Reading a minibinder's interface with a thioredoxin family protein

The target is a thioredoxin family protein from Actinomycetota, and the sequence used here may be one domain of it. The site is made of loops: one runs from F8 to N13, another from W72 to V76, and a third from I83 to G85. Together they offer hydrophobic side chains, some acidic ones and exposed backbone.

Target sequence: MEICILYFEDCPNIGLAEQRVLEVADGDPDIRIVRQRVADPDDAKAAGLHGSPTILIDGVDPFAGPDTETSWTCRVFMSADGIQGAPSTQQLREVMGL

The binder is a helical minibinder of 94 residues that faces these loops mainly with its third and fourth helices.

Starting design: NFMLKRKLEVLLKKVDAATTVDELKALAKELTKLYKAVVKSLKSTGKATPRVMRSAKNAKKDIDIAVLYLANGNDFELVKGQLRHAVKQVIKLN

In silico complex, binder last:
Amino acid sequence: MEICILYFEDCPNIGLAEQRVLEVADGDPDIRIVRQRVADPDDAKAAGLHGSPTILIDGVDPFAGPDTETSWTCRVFMSADGIQGAPSTQQLREVMGL
Amino acid sequence: NFMLKRKLEVLLKKVDAATTVDELKALAKELTKLYKAVVKSLKSTGKATPRVMRSAKNAKKDIDIAVLYLANGNDFELVKGQLRHAVKQVIKLN
Repeated sequence: MEICILYFEDCPNIGLAEQRVLEVADGDPDIRIVRQRVADPDDAKAAGLHGSPTILIDGVDPFAGPDTETSWTCRVFMSADGIQGAPSTQQLREVMGL
Repeated sequence: NFMLKRKLEVLLKKVDAATTVDELKALAKELTKLYKAVVKSLKSTGKATPRVMRSAKNAKKDIDIAVLYLANGNDFELVKGQLRHAVKQVIKLN
């Protein structure tokens, strides 16, 4: 399993997103985690950036719906505890099959 | 507009120095006013190209997220980081 975290340089939430992904992975050697910076707003579509951060699991964004568009904005995640700037650890466990 | 850019740079320093939610609320209102002035300036000076207006729309979304975080009582550091980011996006429009 490869987890790619797409972000733009000034994203206030990249550290939180990475921290939560690392927490859920819990040192599993079969989970590879990478960060990929999107440097230019014009590259958001090609990179598949659906707001920052975007979490790709084996190249697929599990939080995207049929109406999700590429975007150069901060991403909002709805959790049981309200809106957040990164997925909750519970949301990450669900989409990572853990 | 370099005058609006200067006001936004001062606002950014105020966000960095803020220590209370009430300060962040006041600064978000100031940002909203400056954002409106920036958009008006872009239109009146013929700089409101489709690409620039897309960036302005994205900046507005980031402002609205900061306001949403304030309304929901989100963590101080999350709100401050979001507001700081939103100010920087509006600066880039100038």

Every structure and every change in binding described here is a computational prediction, and none has been observed in an experiment. Each variant makes one or two swaps in the running best, which at first is the starting design, and is compared with it.

What happens with R51Q, which removes the charge from a helix 3 arginine that forms a salt bridge with the target's D42? The variant is inferior by the score, and the starting design stays. The complex cannot be placed with confidence, so there are no new contacts to read. A positive charge near the target's acidic D40 and D42 may be helpful, and glutamine supplies none.

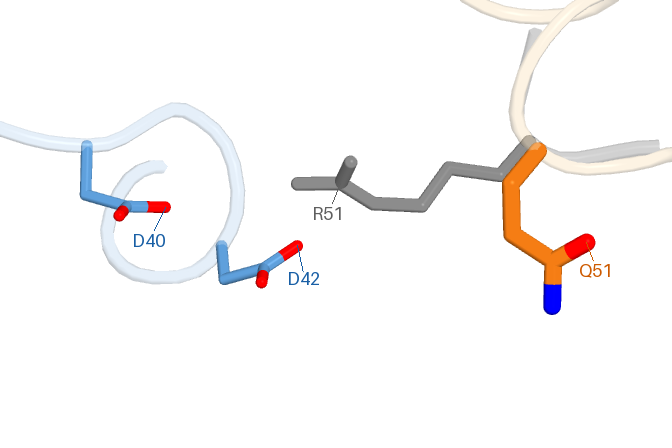
The binder's R51Q beside target D40 and D42, with the old side chain in gray, the new one in orange and target residues in blue. Each close-up shows one of several predicted models, with close polar atoms joined by dashes; the description keeps to bonds found in a majority of the models.

How do K57E and I65L fare together, when on helix 3 K57 has no lasting target contact and I65 rests against the target's C74 and V76? The pair is predicted to diminish binding and is dropped. No reliable arrangement emerges. Leucine branches farther from the backbone than isoleucine and may fit this spot less well, but the charge reversal at 57 could also be responsible.

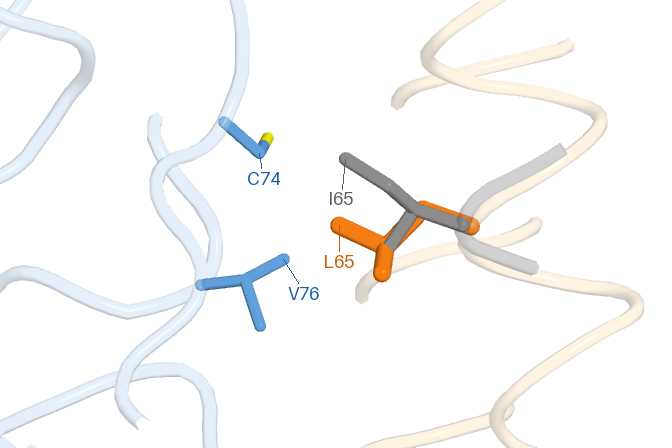
The binder's I65L with target C74 and V76.

Next, what does Y69S do, trading a helix 3 tyrosine that lies against the target's I83 for a small serine? By the score it is inferior, so tyrosine stays. The binding geometry becomes uncertain. Serine keeps a hydroxyl but has neither the ring nor the reach, and probably leaves I83 less well covered.

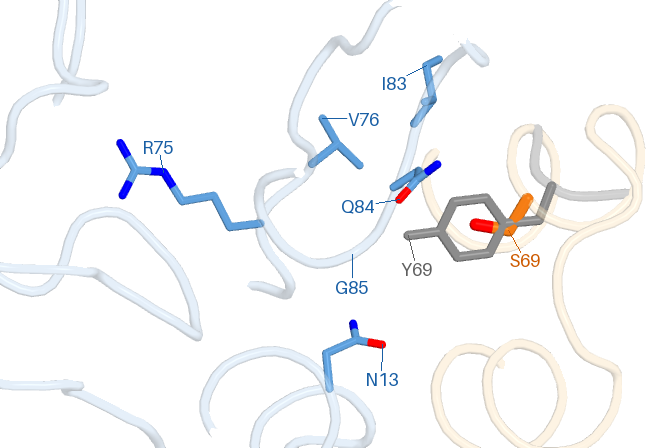
The binder's Y69S with target N13, R75, V76 and I83 to G85.

The binder's L68, also on helix 3, touches the same I83, so what should we expect from L68F? The prediction is diminished binding, and the swap is set aside. With no trustworthy structure to inspect, we can only infer that a broad, rigid ring suits this space less well than an aliphatic chain.

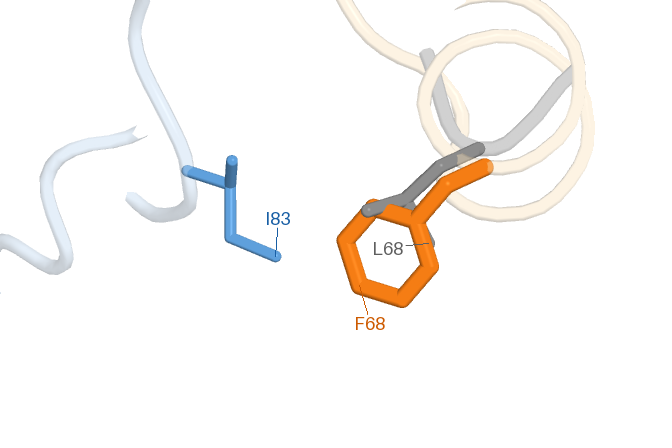
The binder's L68F with target I83.

And L68M, which puts an unbranched chain in place of that leucine against I83? It comes out about level by the score, and the running best keeps its leucine. Methionine holds on to I83 and also reaches the target's V76. Its flexibility may let it settle where phenylalanine cannot, though the added contact brings no clear gain.

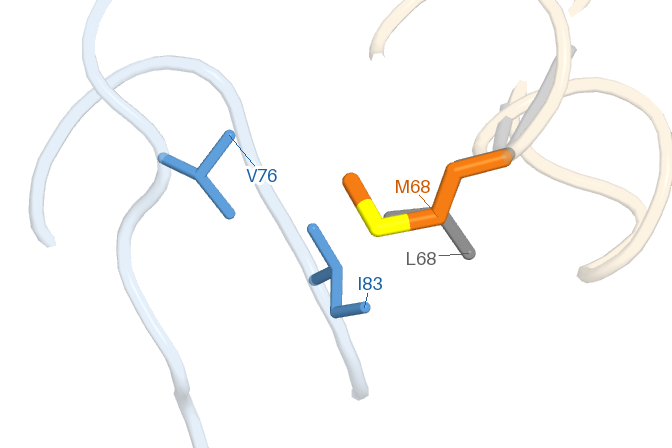
The binder's L68M with target V76 and I83.

What about L78S, on helix 4, where the leucine only grazes the target's N13? This variant is superior by the score and becomes the running best. Serine makes no persistent contact with the target, but elsewhere the binder's Y69 gains a hydrogen bond to the backbone of target G85. Perhaps removing bulk beside the polar N13 lets the helices settle differently, so that the benefit is indirect.

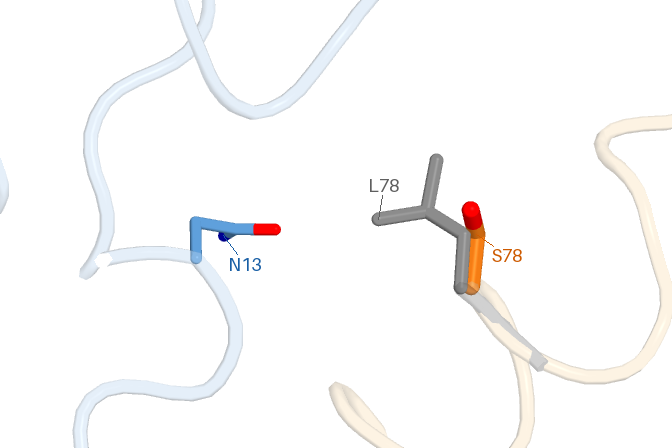
The binder's L78S with target N13.

Now consider Q82E with H85Y, both on helix 4, where Q82 touches the target's C74 and H85 nestles against its F8, P12 and C74. Which way does the pair go? It is predicted to diminish binding sharply and is not kept. The complex has no dependable geometry. A new negative charge near C74 or a larger ring near P12 could be the cause, and this variant alone cannot separate them.

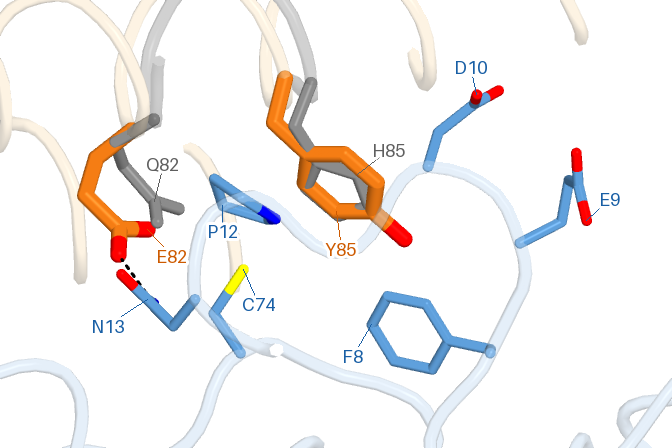
The binder's H85Y and Q82E with target F8, E9, D10, P12, N13 and C74.

What, then, does H85Y do by itself, replacing the histidine that meets F8, P12 and C74? Alone, it is predicted to boost binding, and it joins L78S in the running best. Tyrosine keeps all of those partners and adds the target's D10. Its larger ring probably covers this mostly hydrophobic patch more fully. The result also points to Q82E as the trouble in the previous pair, perhaps because a carboxylate is costly to bury against C74.

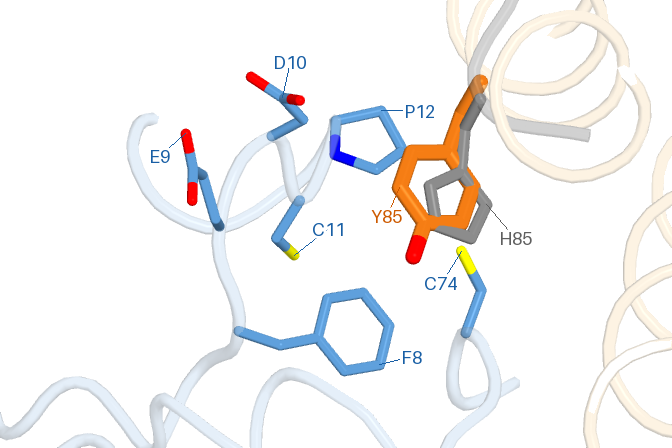
The binder's H85Y with target F8 to P12 and C74.

The binder's loop residue N74 hydrogen bonds to the backbone of target I83, and its Y85 covers F8, D10, P12 and C74. What follows from N74K together with Y85H? The variant is far inferior by the score, and neither swap is carried forward. Yet lysine keeps the backbone bond and leans on I83, while histidine touches F8, P12 and C74 and bonds to the backbone of D10. Giving up tyrosine probably accounts for part of the loss, but the contacts do not explain its size, and lysine's share is unknown.

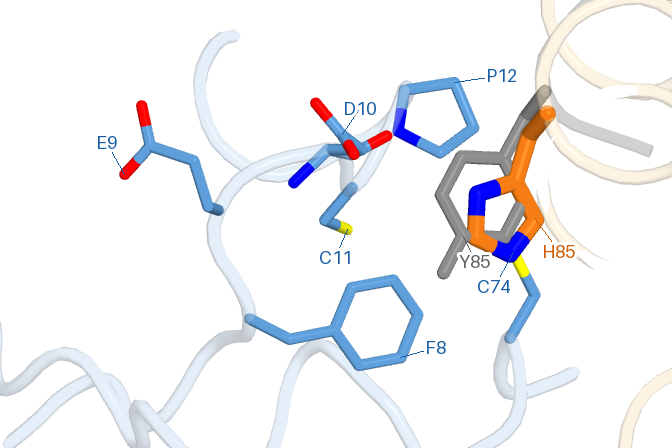
The binder's Y85H with target F8 to P12 and C74.

How does Q82F turn out, placing an aromatic ring where the binder's glutamine meets the target's C74? Predicted binding is greatly diminished, so glutamine remains. No convincing bound arrangement is found. The ring may be too bulky for this space, and it also lacks the amide's ability to hydrogen bond.

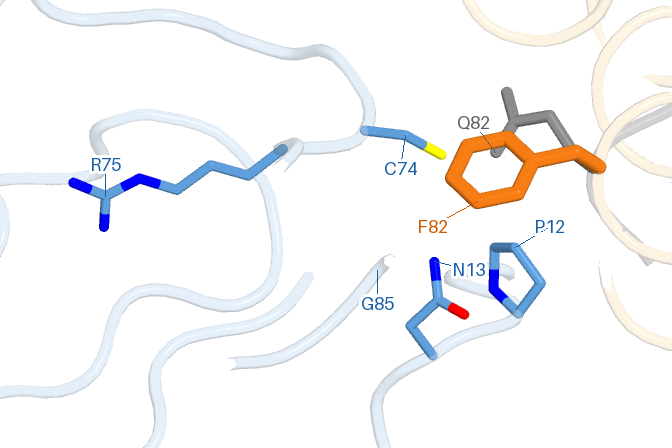
The binder's Q82F with target P12, N13, C74, R75 and G85.

Back on helix 3, R51 by now only brushes the target's D40 and D42, while D62 touches T73 and hydrogen bonds to the backbone of C74. What comes of R51K with D62E, both of which preserve charge? The pair is superior by the score, and both swaps enter the running best. Lysine has no stable target contact. Glutamate keeps T73 and the backbone bond, and now also lies against C74. Its extra methylene is a plausible source of the gain, though neither swap is tested alone.

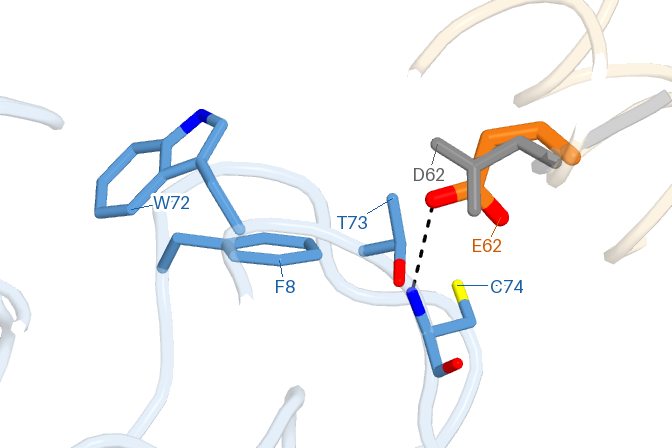
The binder's D62E with target F8, W72, T73 and C74.

What does Q82Y bring, exchanging the glutamine against target C74 for a ring that carries a hydroxyl? It is predicted to diminish binding by a wide margin, and the running best is unchanged. Tyrosine touches the target's P12 and C74, and the binder's K92 picks up a salt bridge with D10. However, the binder's I65 loses C74 and its Y85 loses F8. The ring seems to push its neighbors out of place, which fits the idea that phenylalanine is also too bulky here.

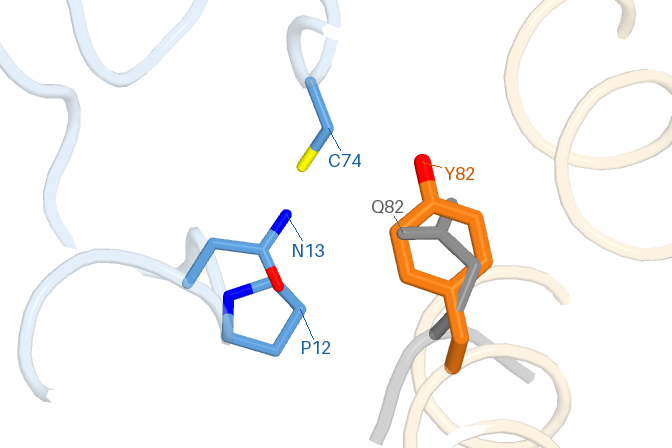
The binder's Q82Y with target P12, N13 and C74.

On helix 4, K88 forms a salt bridge with the target's D10. What is the effect of K88F? The score ranks it inferior, and lysine is retained. Phenylalanine hardly reaches D10. The likely cost is the lost charge pair, since a hydrophobic ring has little to offer a carboxylate.

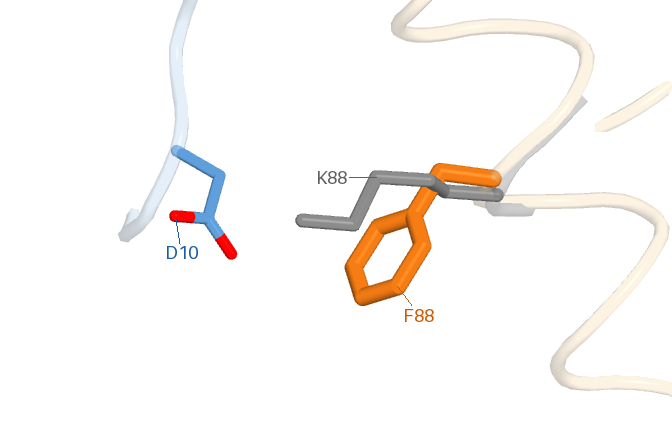
The binder's K88F with target D10.

The binder's E62 lies against target T73 and C74 and bonds to the C74 backbone, so where does E62L leave us? A large drop in binding is predicted, and glutamate stays. The binder's placement becomes unreliable. Leucine could offer packing but cannot hydrogen bond through its side chain, which suggests that the bond made by both aspartate and glutamate is an important anchor.

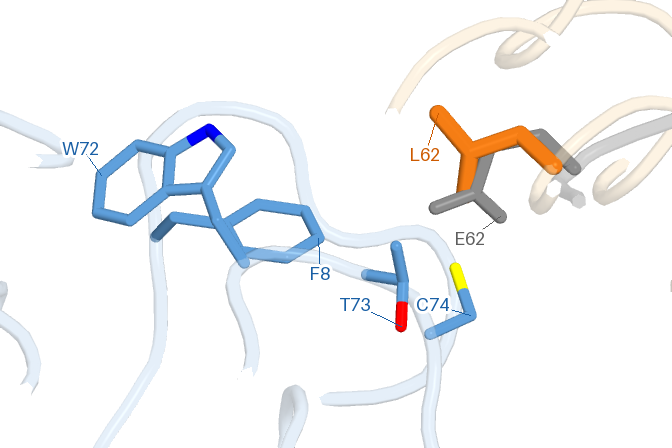
The binder's E62L with target F8, W72, T73 and C74.

At the end of helix 3, the binder's N72 rests on the target's I83. How does N72V compare? Predicted binding is essentially unchanged, and the running best keeps asparagine. Valine makes only a glancing contact with I83. That so little changes suggests this particular contact contributes modestly.

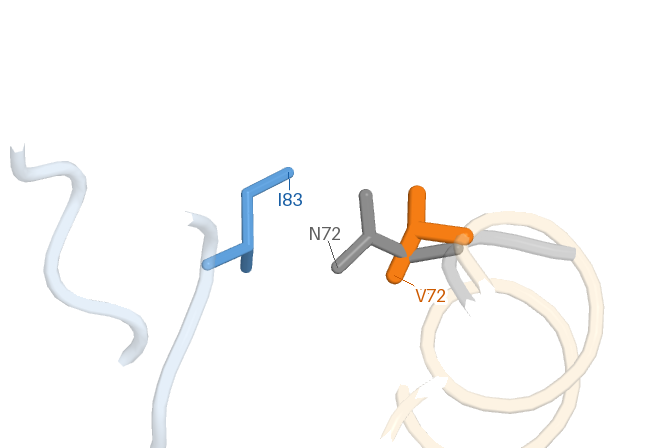
The binder's N72V with target I83.

What happens with Y69F and N72F together, given that both old residues touch the target's I83 and Y69 also bonds to the backbone of G85? The variant is inferior by the score and is not adopted. F69 lies against target I83, Q84 and G85 but has no hydroxyl for the bond. F72 touches I83 and forms a backbone-to-backbone hydrogen bond with it. The binder's N74 shifts its bond from the backbone of I83 to that of D81, and its Q82 gains one to target N13. The missing hydroxyl or the rearrangement around I83 may outweigh these additions, but the two swaps cannot be judged separately.

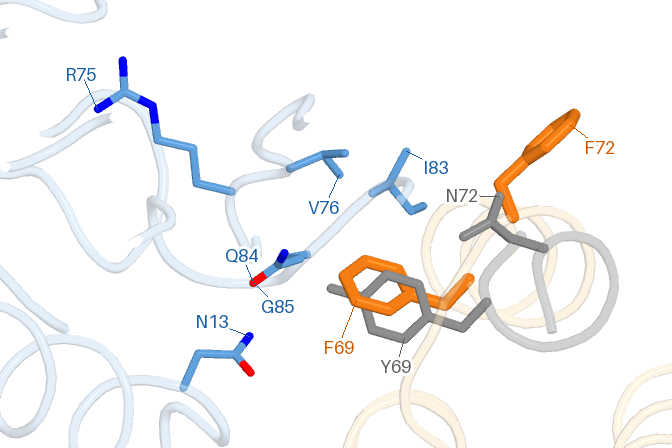
The binder's Y69F and N72F with target N13, R75, V76 and I83 to G85.

The overall best design carries R51K, D62E, L78S and H85Y. It is far superior to the start by the score, and its interface is predicted with confidence.

Final design: NFMLKRKLEVLLKKVDAATTVDELKALAKELTKLYKAVVKSLKSTGKATPKVMRSAKNAKKEIDIAVLYLANGNDFESVKGQLRYAVKQVIKLN

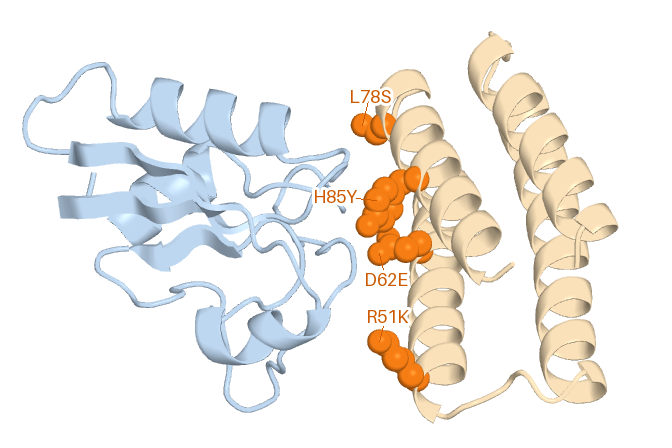
The whole final complex, with the target in pale blue, the binder in pale orange and the side chains that differ from the start as orange spheres.

So what does this target want from a binder? Around its T73 and C74, the predictions favor a carboxylate at binder position 62 that bonds to the backbone, with glutamate in the best design, flanked by N58 and K61 against T73 and by I65 against C74 and V76. Around the target's I83, they favor leucine or methionine at 68 and a tyrosine at 69 that can reach the G85 backbone. The binder's N74 adds a bond to the I83 backbone, while 72 accepts asparagine or valine. On helix 4, they favor tyrosine at 85 over the target's F8, D10, P12 and C74, lysine at 88 to pair with D10, glutamine at 82, and a small serine over leucine at 78.

The predictions argue against rings at binder positions 68, 82 and 88, leucine at 62, serine at 69, glutamine at 51 and probably an acid at 82. More contacts do not by themselves make a better design here: the favored side chains fit the space available and preserve the backbone hydrogen bonds and the charge pair with D10.